Designing a minibinder for a PaaX-like Cas2-like domain protein

The target is the transcriptional repressor PaaX-like central Cas2-like domain-containing protein from the Parcubacteria group.

Target sequence: MIDRLKRKNIIEKQLTGVILSKNGKEYVRRKIDSLKQFSKPKNISKDKNLLLMFDVPTERKPEREWLRWHLKKFDYMMIQKSVWVGPSPLPAEFKKYLEEIKLDKCIRIFKLARSYIE

Starting minibinder: HLSPAEQRRLDIERIAKLLRILGLSRRDAERIAESFLRADEELGLSPEEGAIFVVRAYERASGVVLSAEDYRFFVHLFKTLIEDQHEERAAQ

Here is the predicted structure of the unmutated complex.
């Protein structure tokens, strides 16, 4: 039993690795391109007073990369892989879309008492 | 390649930085990070045990009572950081 589970895990890991190294990059790109794209807001505050944390499961990696790309576009700064600080507010249409694709449950947003200074 | 002393300073700095972002004073953040590292070194805490240690210390120092949902996210935040620290130390 243990050897069968280990072999199954190796095959799945190897298959996942192959997809990410060749077709995996194309799959992730196509998935990202299929998600709604949002423009940079015109009136972005220079204060970085929102802390955004996320815990997006591995099977939703394209949505996680899509999220990261938009956070960069909205002038959020990465503190670590899943922790970002940026201007308030997060665009309302973007927040609504997070709910539509059920990514909102993987995200927590906190307003900081003082703007983050690097 | 970092020396053990350099790695330890970096580990403290990273934990304290997140605690300051969450609203703790520099003094409290550094005290908690140092206390965690001592406990981790002495007891061999798992990343989850370490994260719980830090989040509980955060609650005591800040007076904030985290909801169950926020608590889980904070534990995830510190667990991820501590996992990276353990991997970096193992790579030395």
């Amino acid at each position: 039993m243990i050897d069968r589970l280990k072999r199954k895990n190796i095959i799945e890991k190897q298959l996942t690795g192959v997809i990410l190294s060749k077709n995996g990059k194309e799959y992730v790109r196509r998935k990202i391109d299929s998600l709604k794209q949002f423009s940079k807001p015109k009136n972005i505050s220079k204060d970085k007073n929102l802390l955004l944390m996320f815990d997006v499961p591995t099977e939703r990696k394209p949505e996680r990369e899509w999220l990261r790309w938009h956070l960069k576009k909205f002038d959020y700064m990465m503190i670590q892989k899943s922790v970002w600080v940026g201007p308030s507010p997060l665009p309302a249409e973007f927040k609504k879309y997070l709910e539509e694709i059920k990514l909102d449950k993987c995200i927590r947003i906190f307003k900081l008492a003082r703007s983050y200074i690097e | 390649h970092l020396s053990p002393a350099e790695q330890r300073r970096l580990d403290i700095e990273r934990i304290a930085k997140l605690l300051r972002i969450l609203g703790l004073s520099r003094r409290d953040a550094e005290r908690i990070a140092e206390s965690f590292l001592r406990a981790d070194e002495e007891l061999g805490l798992s990343p989850e045990e370490g994260a719980i240690f830090v989040v509980r210390a955060y609650e005591r120092a800040s007076g904030v009572v985290l909801s169950a949902e926020d608590y889980r996210f904070f534990v995830h935040l510190f667990k991820t950081l501590i996992e990276d620290q353990h991997e970096e130390r193992a790579a030395q």

All structures and binding effects here are computed, not measured.

Q: Is changing binder lysine 17 to phenylalanine, phenylalanine 73 to isoleucine and phenylalanine 74 to methionine expected to keep, gain or lose binding?

A: Likely to lose it. Both phenylalanines, in the binder's fourth helix, lay against target Met53, with Phe73 also reaching Arg108 and Phe74 reaching Phe110. Lys17, in the first helix, only grazed the target. The variant has no reliable pose, and no single substitution can be blamed.

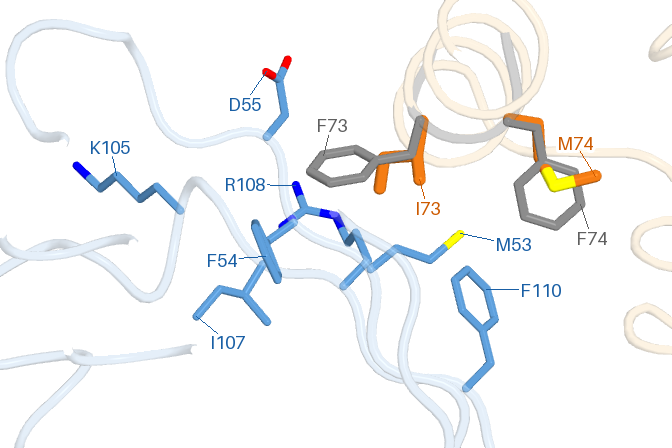
Phenylalanine 73 to isoleucine and phenylalanine 74 to methionine, overlaid on the earlier pose near target Met53, Arg108 and Phe110, with old side chains gray, new ones orange and target residues blue. Here and below, any dashes link polar atoms that lie close in one sampled model; the text follows the consensus of the predictions, so the two can differ.

Q: How does changing binder leucine 18 to lysine, threonine 80 to glutamine and leucine 81 to lysine fare?

A: Worse, by prediction, with an uncertain pose. Both leucines brushed target Gln80, Leu18 also Ile79, while Thr80 had no lasting contact. Added charge beside the interface may be unwelcome.

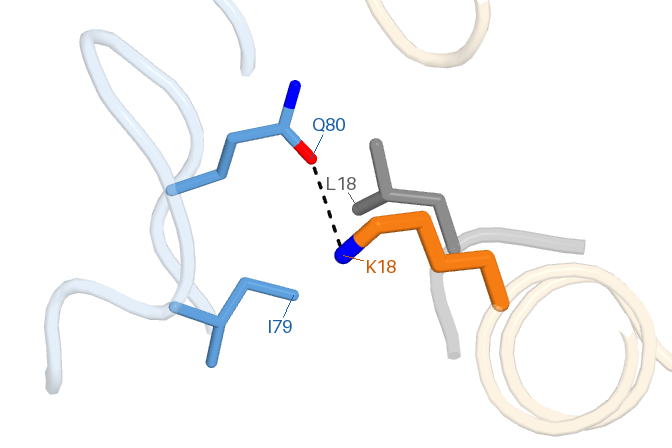
Leucine 18 to lysine, near target Ile79 and Gln80.

Q: Up, down or flat: how does binder glutamate 42 to arginine affect predicted binding?

A: Flat, though the pose is doubtful. Glu42, in the second helix, had no stable target contact, which may explain why reversing its charge matters little. The substitution is not kept.

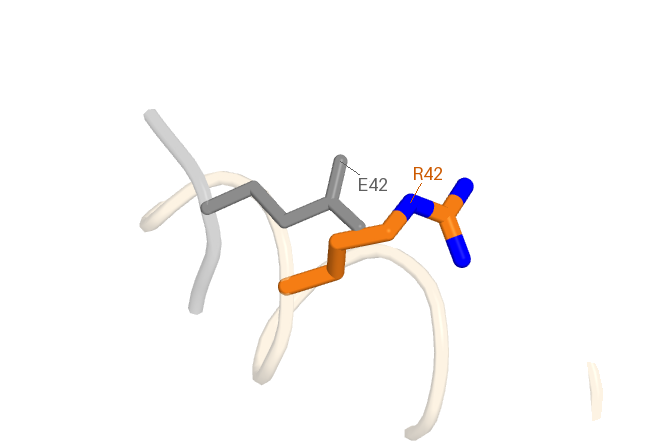
Glutamate 42 to arginine, with no target residue close enough to draw.

Q: What is expected from binder glutamate 69 to phenylalanine, aspartate 70 to histidine and leucine 81 to tyrosine?

A: A loss of binding. Glu69 formed a salt bridge with target Arg108, and Asp70 rested on target Phe110. Removing both negative charges near an arginine is a plausible cost, but the variant cannot be placed reliably.

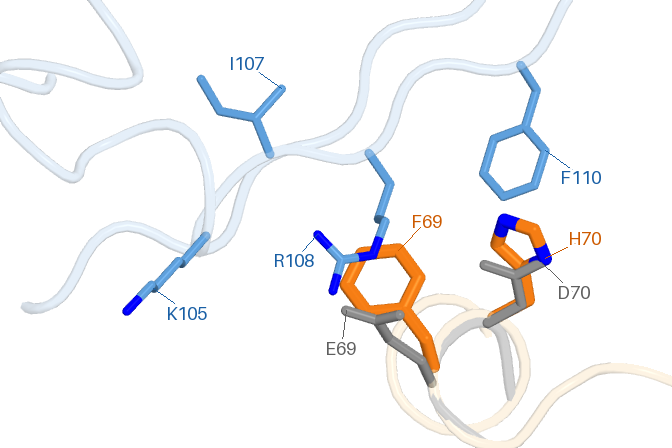
Glutamate 69 to phenylalanine and aspartate 70 to histidine, overlaid on the earlier pose near target Arg108 and Phe110.

Q: How does binder leucine 81 to aspartate compare with the best design so far?

A: About equally in the model. Either side chain merely skims target Gln80, so this position apparently need not be hydrophobic. The starting design stays.

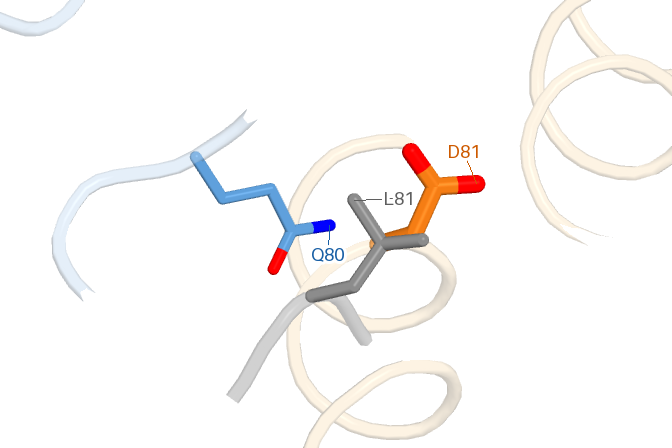
Leucine 81 to aspartate, beside target Gln80.

Q: Which way does predicted binding move with binder glutamate 59 to methionine, aspartate 84 to threonine and glutamine 85 to methionine?

A: Up, and all three are carried forward. Position 59 lies in the third helix and the others in the fourth. None holds a steady target contact before or after, so their contacts do not explain the gain.

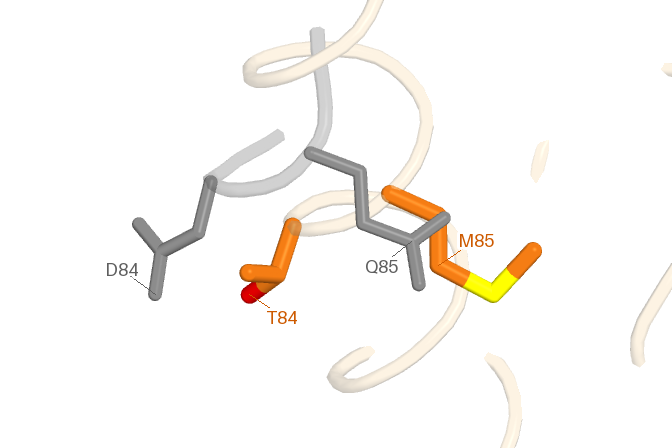
Aspartate 84 to threonine and glutamine 85 to methionine, with no target residue close enough to draw.

Q: Should binder isoleucine 21 to alanine, phenylalanine 74 to tyrosine and leucine 81 to glutamine keep, gain or lose binding?

A: A loss is predicted, with no dependable pose. Ile21, in the first helix, nestled against target Leu112 and Tyr116, and alanine probably fills that space poorly. The hydroxyl added at 74, by target Phe110, could also contribute.

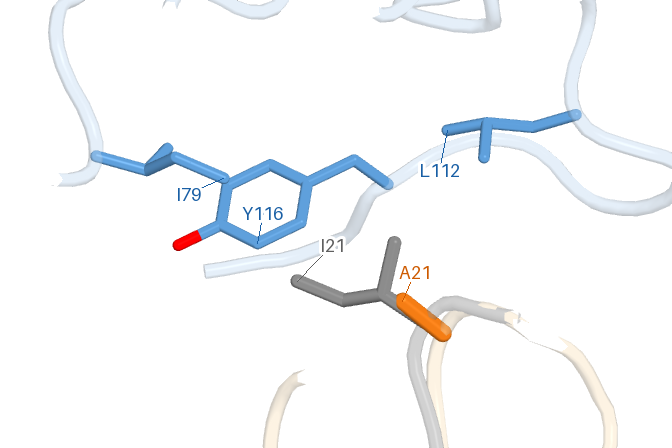
Isoleucine 21 to alanine, overlaid on the earlier pose near target Ile79, Leu112 and Tyr116.

Q: How does the variant with binder aspartate 70 to alanine, histidine 76 to asparagine and leucine 81 to phenylalanine fare?

A: Far worse in the prediction, and its placement is unclear. Asp70 leaned on target Phe110, and His76 on target Met53. Shortening both may strip away useful packing, though the new ring at 81 could share the blame.

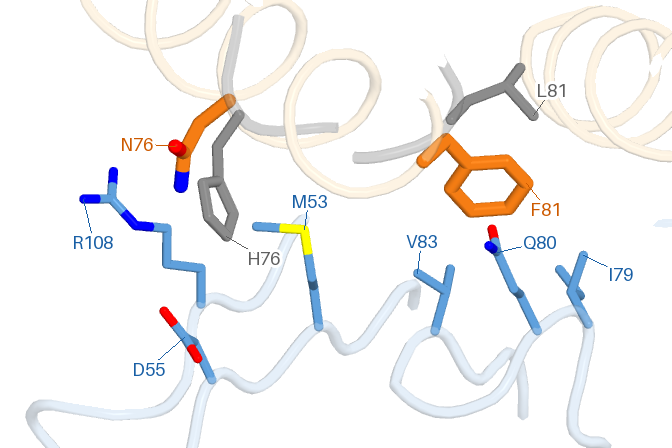
Histidine 76 to asparagine and leucine 81 to phenylalanine, near target Met53, Asp55 and Gln80.

Q: Does binder phenylalanine 74 to lysine send computed binding up, down or nowhere?

A: Down, leaving the pose unresolved. Phe74 sat against target Phe110, and a charged amine is probably a poor partner for that nonpolar surface.

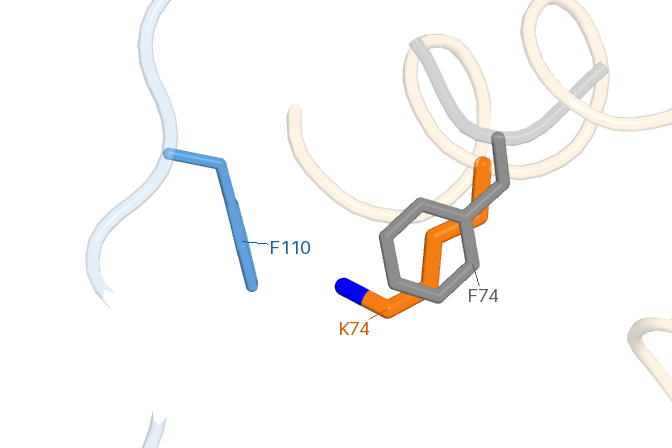
Phenylalanine 74 to lysine, beside target Phe110.

Q: Is binder lysine 17 to tyrosine likely to keep, gain or lose binding?

A: A large loss is predicted. In the best design so far, Lys17 both hydrogen bonds to target Tyr116 and lies along it. A rigid ring presumably cannot copy that flexible reach, and no trustworthy pose emerges.

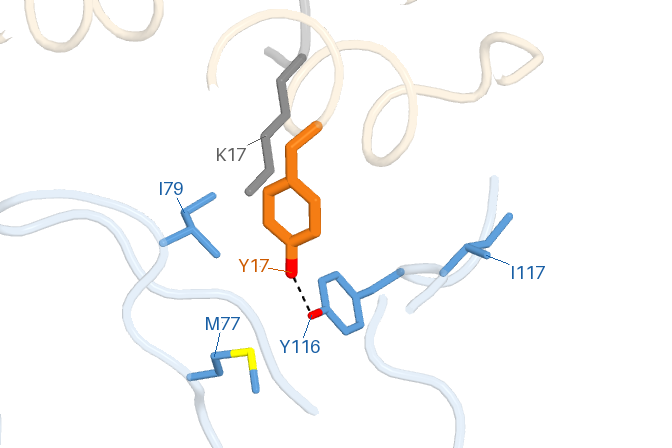
Lysine 17 to tyrosine, near target Ile79, Tyr116 and Ile117.

Q: How does binder isoleucine 21 to tryptophan compare?

A: It is predicted to fare worse, with an unsettled pose. The space isoleucine filled against target Leu112 and Tyr116 may be too tight for tryptophan's double ring.

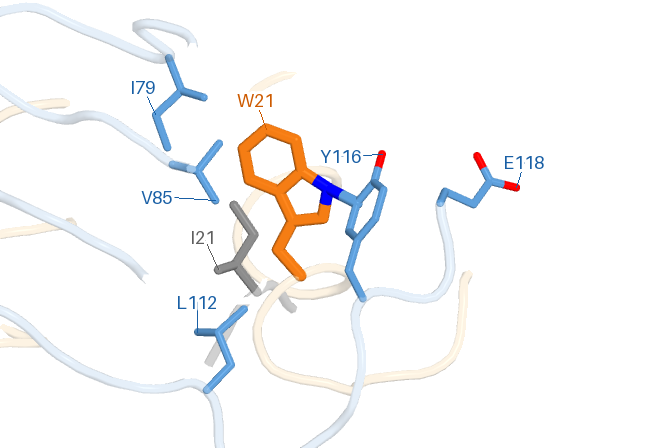
Isoleucine 21 to tryptophan, near target Ile79, Val85, Leu112 and Tyr116.

Q: Up, down or flat for binder leucine 18 to proline, histidine 76 to glutamine and threonine 80 to glutamate?

A: Sharply down in the model, without a credible pose. Leu18 pressed on target Gln80, His76 met Met53, and Thr80 grazed Lys81. Proline tends to break helices, making it a suspect, but it is not tested alone.

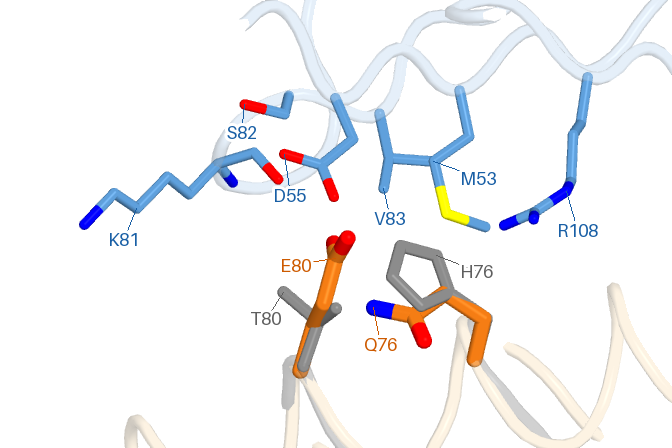
Histidine 76 to glutamine and threonine 80 to glutamate, overlaid on the earlier pose near target Met53, Asp55 and Lys81.

Q: What is expected from binder leucine 18 to tyrosine, aspartate 70 to asparagine and phenylalanine 74 to alanine?

A: Binding likely holds, in a shifted pose. Tyr18 keeps leucine's contact with target Gln80, adds a hydrogen bond to it and reaches Ile79. Asn70 still meets target Phe110; Ala74 does not, but binder Leu66 now does. Binder Leu77 leaves target Val83. Gains and losses seem to cancel, and the variant is not kept.

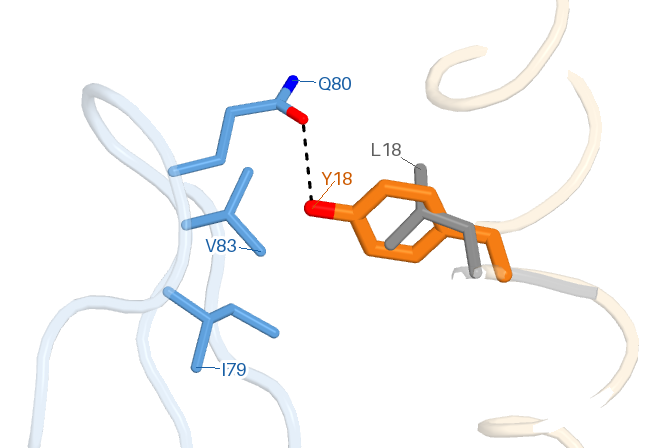
Leucine 18 to tyrosine, near target Ile79, Gln80 and Val83.

Q: How does changing binder phenylalanine 73 to leucine, phenylalanine 74 to tryptophan and leucine 77 to asparagine fare?

A: Much worse, by prediction, with no convincing pose. Phe73 spanned target Leu51, Arg108, Ile109 and Phe110, Phe74 met Phe110, and Leu77 covered Met53 and Val83. Reshaping these neighbors together probably spoils the helix's fit to the target's strands.

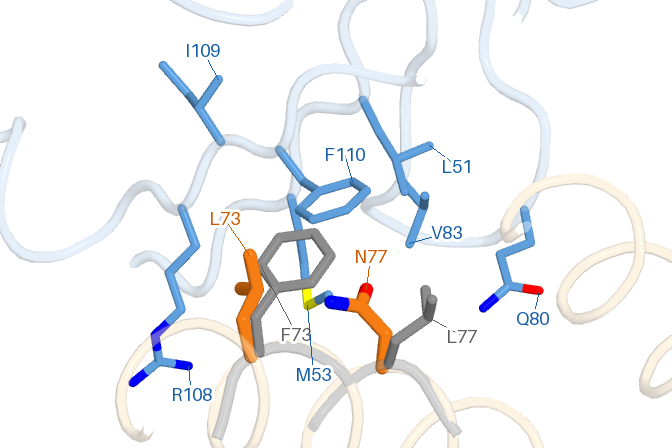
Phenylalanine 73 to leucine and leucine 77 to asparagine, overlaid on the earlier pose near target Leu51, Met53, Val83 and Phe110.

Q: Which way does binder phenylalanine 74 to valine move predicted binding?

A: Up, and it is carried forward. Valine keeps the contact with target Phe110, so a ring is unnecessary here. A compact nonpolar side chain may let the helix settle more comfortably.

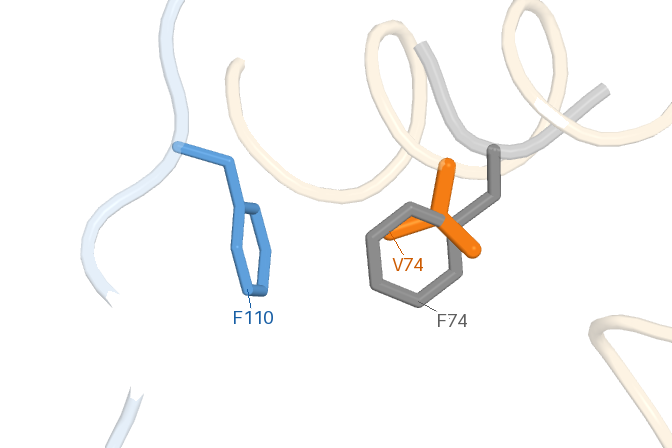
Phenylalanine 74 to valine, beside target Phe110.

Q: Is binder leucine 77 to glycine expected to keep, gain or lose binding?

A: A large gain is predicted, and glycine is kept. Leucine's packing against target Met53 and Val83 gives way to a backbone hydrogen bond with Gln80, and the pose shifts. Binder Asp70 gains a salt bridge to target Arg108, and binder Phe73 trades target Leu51 for Phe54 and Asp55. Binder Leu18 and Leu22 let go of target Gln80 and Phe110, respectively. Glycine usually destabilizes helices, but removing the side chain may allow a closer approach here.

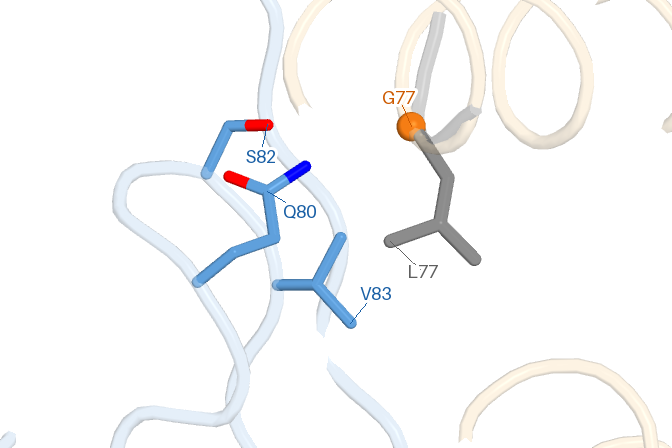
Leucine 77 to glycine, with the old binder overlaid on the new pose near target Gln80, Ser82 and Val83.

The best design overall carries Met59, Val74, Gly77, Thr84 and Met85. It is predicted to bind far better than the start, with a confidently modelled interface.

Final sequence: HLSPAEQRRLDIERIAKLLRILGLSRRDAERIAESFLRADEELGLSPEEGAIFVVRAYMRASGVVLSAEDYRFVVHGFKTLIETMHEERAAQ

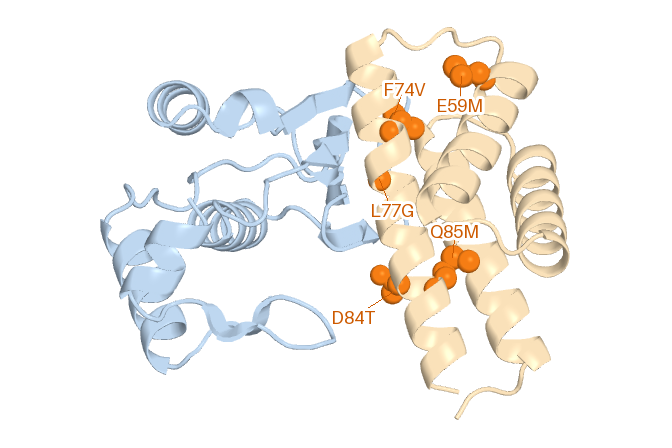
The final complex, with the target pale blue, the binder pale orange and side chains that differ from the start as orange spheres.

The predictions favor a binder whose fourth helix lies close against the target's strands. They favor a broad ring at binder 73, spanning target Met53 to Asp55 and Cys106 to Arg108, though this position was never changed alone. Compact, nonpolar Val74 suits target Met53 and Phe110, and Gly77 offers its backbone to target Gln80. Around them, acidic Glu69 and Asp70 flank target Arg108, His76 meets target Asp55, and Thr80 hydrogen bonds to target Gln80 and Ser82.

In the binder's first helix, the predictions favor Lys17 against target Tyr116 and a medium hydrophobic residue, Ile21, among target Leu51, Ile79, Val85, Leu112 and Tyr116. They argue against tyrosine at binder 17, tryptophan at 21, lysine at 74 and leucine's bulk at 77.